The target was a DUF86 domain-containing protein from Thermoprotei.

Target sequence: MGKIEYLLKLIDENLRLLDAKLEETTAEKLVDDPFALNSVLHILQISAQALIDLASHVAAEAGLGVVEKYSSIPVLLAEKEVLDRDRAVLFRKIIGFRHVVVHGYAKVSKRLVLKILEERKYRDILDIALRIAEWAMDKGLDP

Starting binder sequence: QKYAGRREREEYIALFRFFFKAFQRYLKKYAKSKAAGNPKKTKKAYKKLKSLAEALKKAKKLLQ

All structures and changes in binding described here were computed, not measured at the bench.

The first mutation in the binder, R25M, was computed to be unfavorable. From helix 1, R25 had hydrogen-bonded to the backbone of target M137, G140 and L141. Methionine, whose side chain cannot donate such bonds, settled against target P143 instead. Binder K21 also lost its contact with target M137, and binder K48 its salt bridge to target D142. The starting design remained the template, the best design so far and the basis of the next mutant.

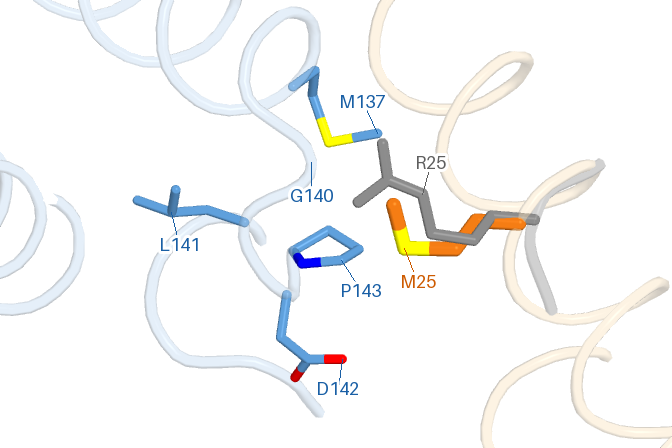
R25M, with the old side chain in gray, the new one in orange, and target M137, G140, L141, D142 and P143 in blue. In every panel, a dashed line is a polar contact in that particular model; only those that persist from model to model count as bonds in the text.

L52R, on helix 2, outperformed the template in silico. Leucine had rested against target E5, whereas arginine formed a salt bridge with it, a plausible source of the gain. Binder F18 also came into contact with E5, although binder S51 lost its hydrogen bond to that glutamate and binder K48 its bridge to target D142. This mutant became the template.

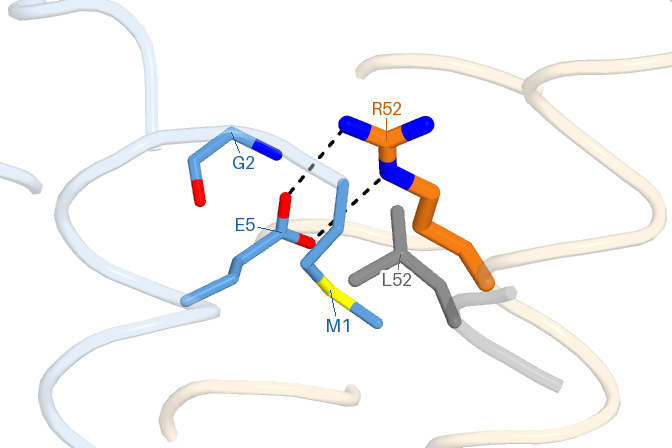
L52R, shown with target M1, G2 and E5.

The neighboring mutation S51F was predicted to be harmless, but no improvement. Serine had only grazed target M1, and the larger phenylalanine lay against it. Extra nonpolar contact at the very end of the target chain apparently added little, and S51 stayed.

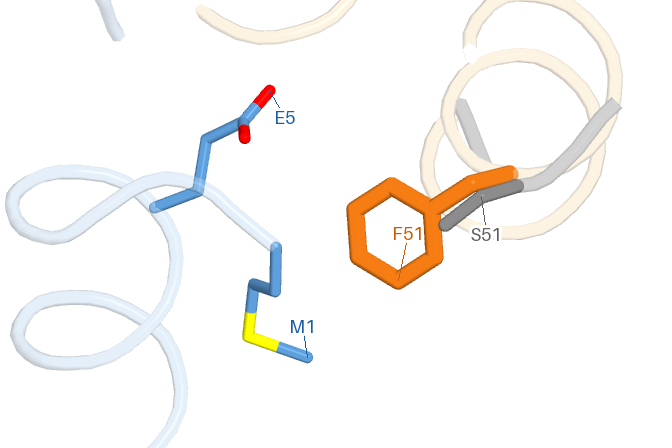
S51F beside target M1 and E5.

Back on helix 1, K21R was computed to be neutral. Lysine already lay along target M137 and paired with D138; arginine did the same and also reached target E134. Since binder R17 already engaged that glutamate, the added salt bridge may have been redundant. The mutation was not kept.

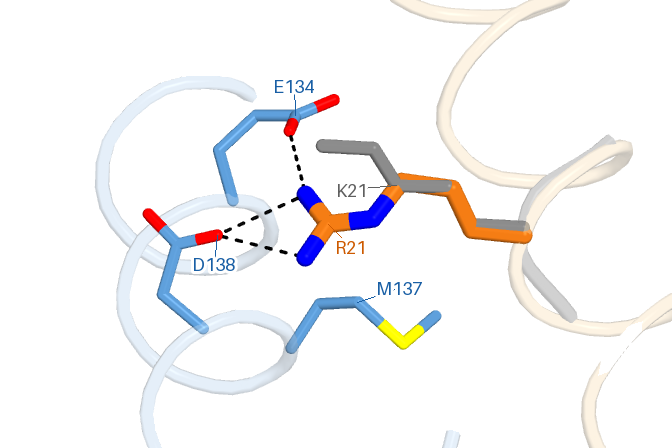
K21R with target E134, M137 and D138.

The R7Y mutant was predicted to bind more weakly and was dropped. Near the start of helix 1, R7 had leaned on target R123 and D124 and formed a salt bridge with the aspartate. Tyrosine found no lasting contact, which suggested that the site called for a flexible, positively charged side chain.

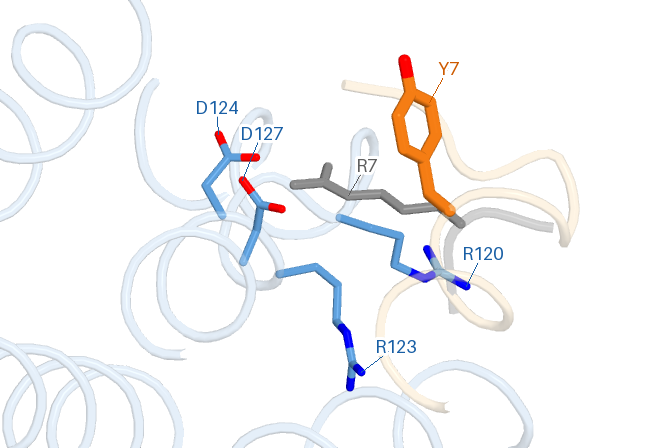
R7Y and the target residues R120, R123, D124 and D127.

F19D was predicted to be severely harmful. In the template, this helix 1 phenylalanine lay against target E5 and K9, presumably covering the aliphatic parts of their side chains. The mutant could not be placed reliably on the target, so its contacts were unknown, but losing the ring and putting a negative charge near E5 were both likely costs. F19 was retained.

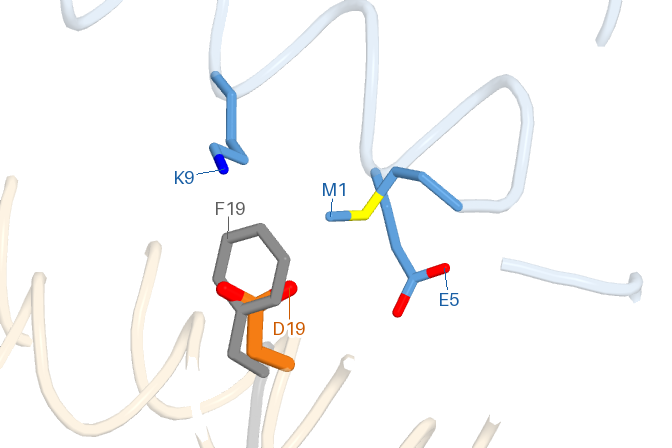
F19D, laid onto the template's pose, with target M1, E5 and K9.

R25G underperformed badly in silico and was discarded. The template's arginine touched target G140 and hydrogen-bonded to the backbone of M137 and L141. Glycine held no stable contact, and binder K21 again came away from target M137. Glycine may also have loosened the helix, but together with R25M, the result pointed to the value of arginine's bonds where the target helix gave way to a loop.

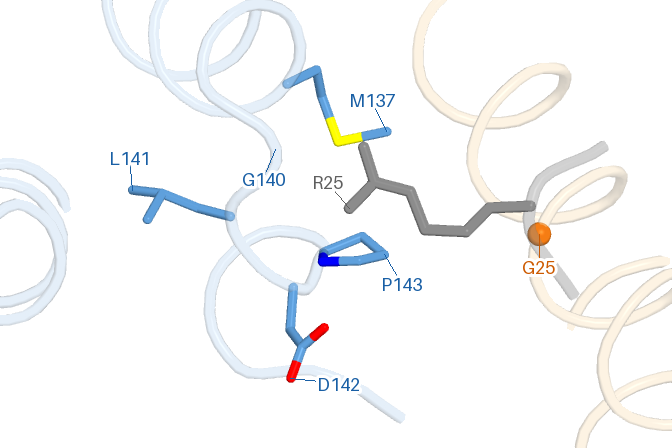
R25G, shown with target M137, G140, L141, D142 and P143.

R52V was computed to be strongly unfavorable. The salt bridge to target E5 disappeared, and valine hardly reached that residue. Both leucine and arginine had engaged E5, so valine was probably too short, and its branched β-carbon is also less suited to a helix. The template kept R52.

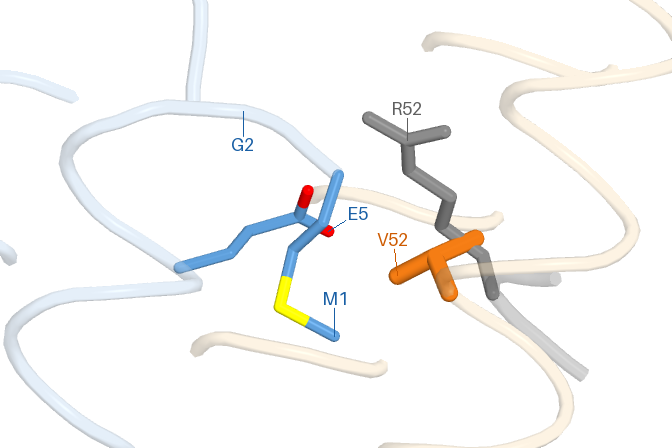
R52V beside target M1, G2 and E5.

With E11Q, on helix 1, the design was predicted to bind more tightly. Glutamate had touched target R123 and L130 and formed a salt bridge with the arginine, but it also sat close to the negative charge of target D127. Glutamine hydrogen-bonded to both the side chain and the backbone of R123 and nestled against target L126 and L130. Relieving the repulsion while preserving polar bonds seemed to outweigh the lost ion pair. Q11 joined R52 in the template.

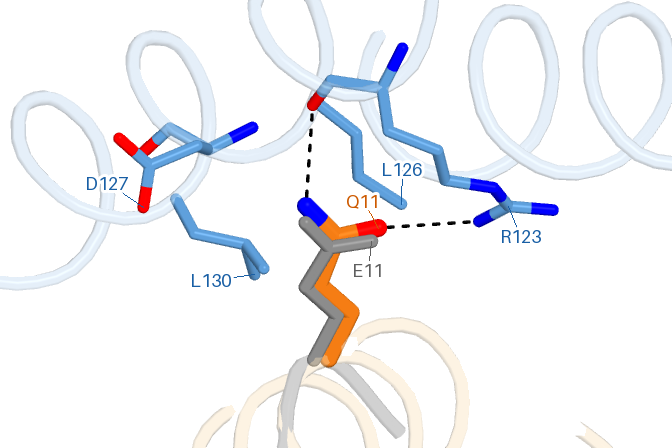
E11Q among target R123, L126, D127 and L130.

A14R, one helical turn along, performed on a par with the template in silico. Arginine preserved alanine's contact with target L130 and added salt bridges to D127 and E134, but it also approached target R87. That repulsion, or the cost of ordering a long side chain, may have cancelled the benefit. Alanine stayed.

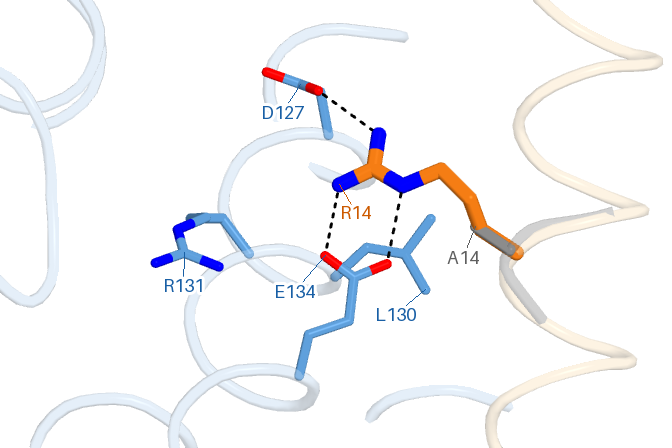
A14R with target D127, L130, R131 and E134.

On helix 2, K48R made no appreciable computed difference. Neither lysine nor arginine held on to the target in this template, which fit the flat result. Binder R25 lost a hydrogen bond to the backbone of target G140 at no evident cost. The template was left unchanged.

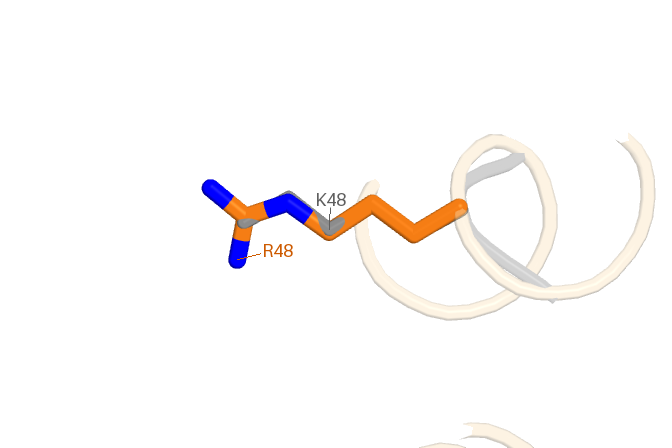
K48R, with no target residue near enough to be drawn.

The reversion R52L was predicted to be helpful. Leucine gave up the salt bridge to target E5 while staying in contact with it. Binder S51 recovered its hydrogen bond to E5 and binder F19 its contact with target K9; meanwhile, binder F18 left E5, and binder K58 no longer sat near the like charge of K9. Arginine had won this comparison alongside E11, and leucine won it alongside Q11, a reversal that the contacts did not clearly explain. The new template differed from the start only by E11Q.

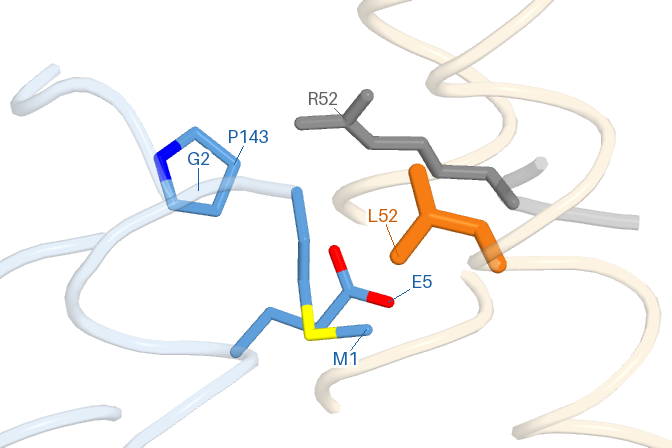
R52L and the target residues M1, G2, E5 and P143.

The helix 1 mutation R17K was predicted to be harmless, with no gain to carry forward. Arginine had paired with target E134, whereas lysine had no consistent partner. Binder F19 also lost touch with target K9, and binder K29 lost a salt bridge to target D142. The tolerance suggested that pairing with E134 contributed little, in keeping with K21R and A14R.

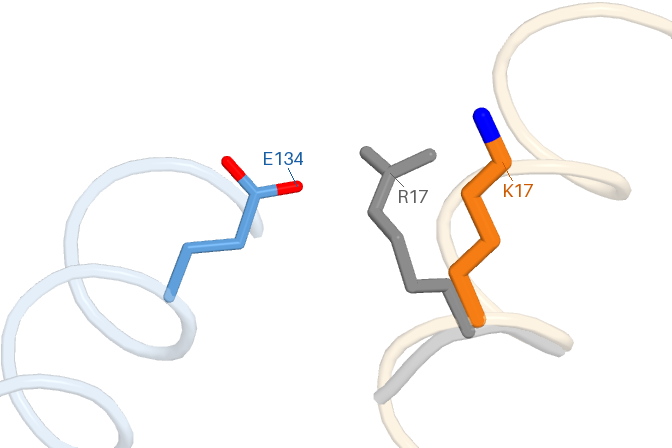
R17K beside target E134.

K48R, tried again on the template carrying L52, was computed to be favorable. Here lysine had a salt bridge to target D142. Arginine kept it, added another to target E5, lay against M1 and hydrogen-bonded to the backbone of P143, although binder K29 lost its bridge to D142. The arginine thus linked the two ends of the target chain. Its earlier lack of effect may have reflected competition from binder R52, which was then paired with E5. R48 entered the template.

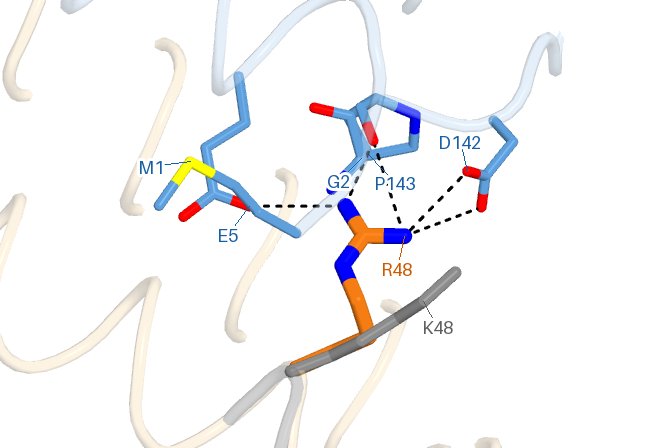
K48R among target M1, G2, E5, D142 and P143.

The L15N mutant was predicted to bind far more weakly and was set aside. In the middle of helix 1, leucine had fitted among target L8, D12 and L130, while asparagine merely brushed L130. Binder Y12 also came off target R16, and binder A14 off L130. A polar amide was probably a poor substitute on this largely hydrophobic patch.

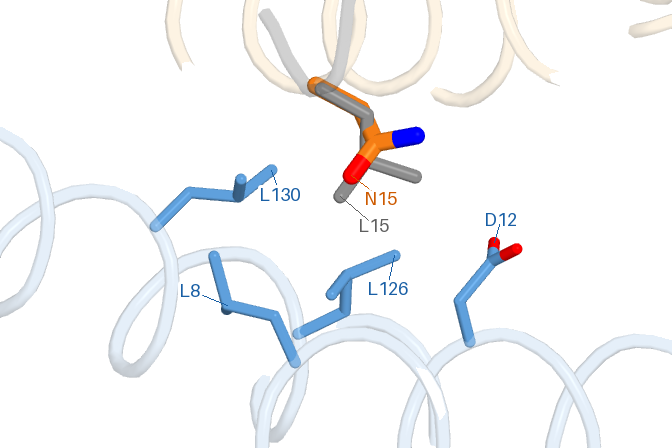
L15N, shown with target L8, D12, L126 and L130.

E8K, early in helix 1, was computed to be neutral. Glutamate had touched target R123 while lying near the like charge of target D19. Lysine kept the contact and removed that repulsion, but perhaps traded it for another with R123. E8 remained.

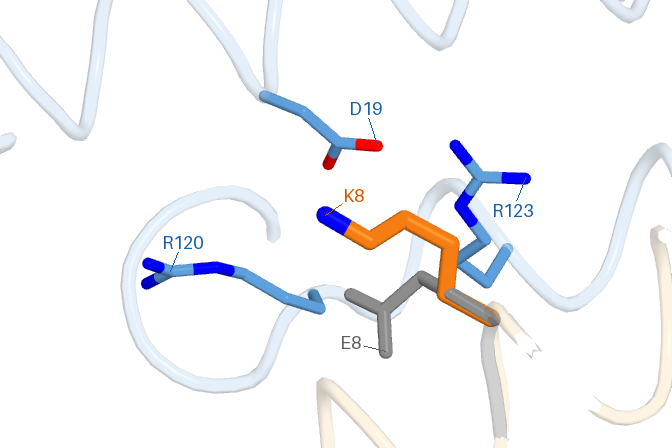
E8K with target D19, R120 and R123.

The best design overall carried E11Q and K48R, with position 52 back at its original leucine. It far outperformed the starting binder in silico, and its interface was predicted with confidence.

Final binder sequence: QKYAGRREREQYIALFRFFFKAFQRYLKKYAKSKAAGNPKKTKKAYKRLKSLAEALKKAKKLLQ

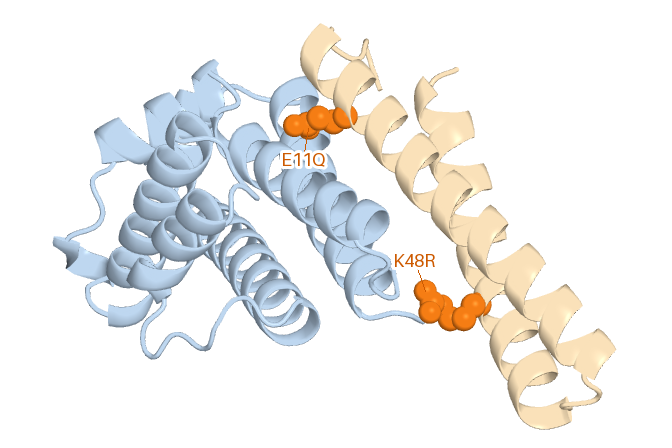
The whole final complex, with the target in pale blue, the binder in pale orange, and the side chains changed by E11Q and K48R as orange spheres.

Taken together, the predictions favored a hydrophobic center on binder helix 1, with L15 against target L8 and L130, and F19 across target E5 and K9. Binder F18 sat among target I4, L8, A133, M137 and P143, though it was never tested by mutation. Around this center they favored well-placed polar groups: R7 to pair with target D124, a neutral amide at position 11 to bond with target R123 without repelling D127, and R25 to reach the target backbone at M137 and L141. On helix 2, the preferred combination was L52 against target E5, with R48 bridging that glutamate and target D142; the preference at each of these positions depended on the rest of the binder.

The changes to avoid, by the same predictions, were small polar or acidic side chains at binder positions 15 and 19, loss of arginine at 7 or 25, and a short, β-branched residue at 52. More salt bridges from positions 14 and 21, more bulk at 51 and a reversed charge at 8 brought no computed benefit.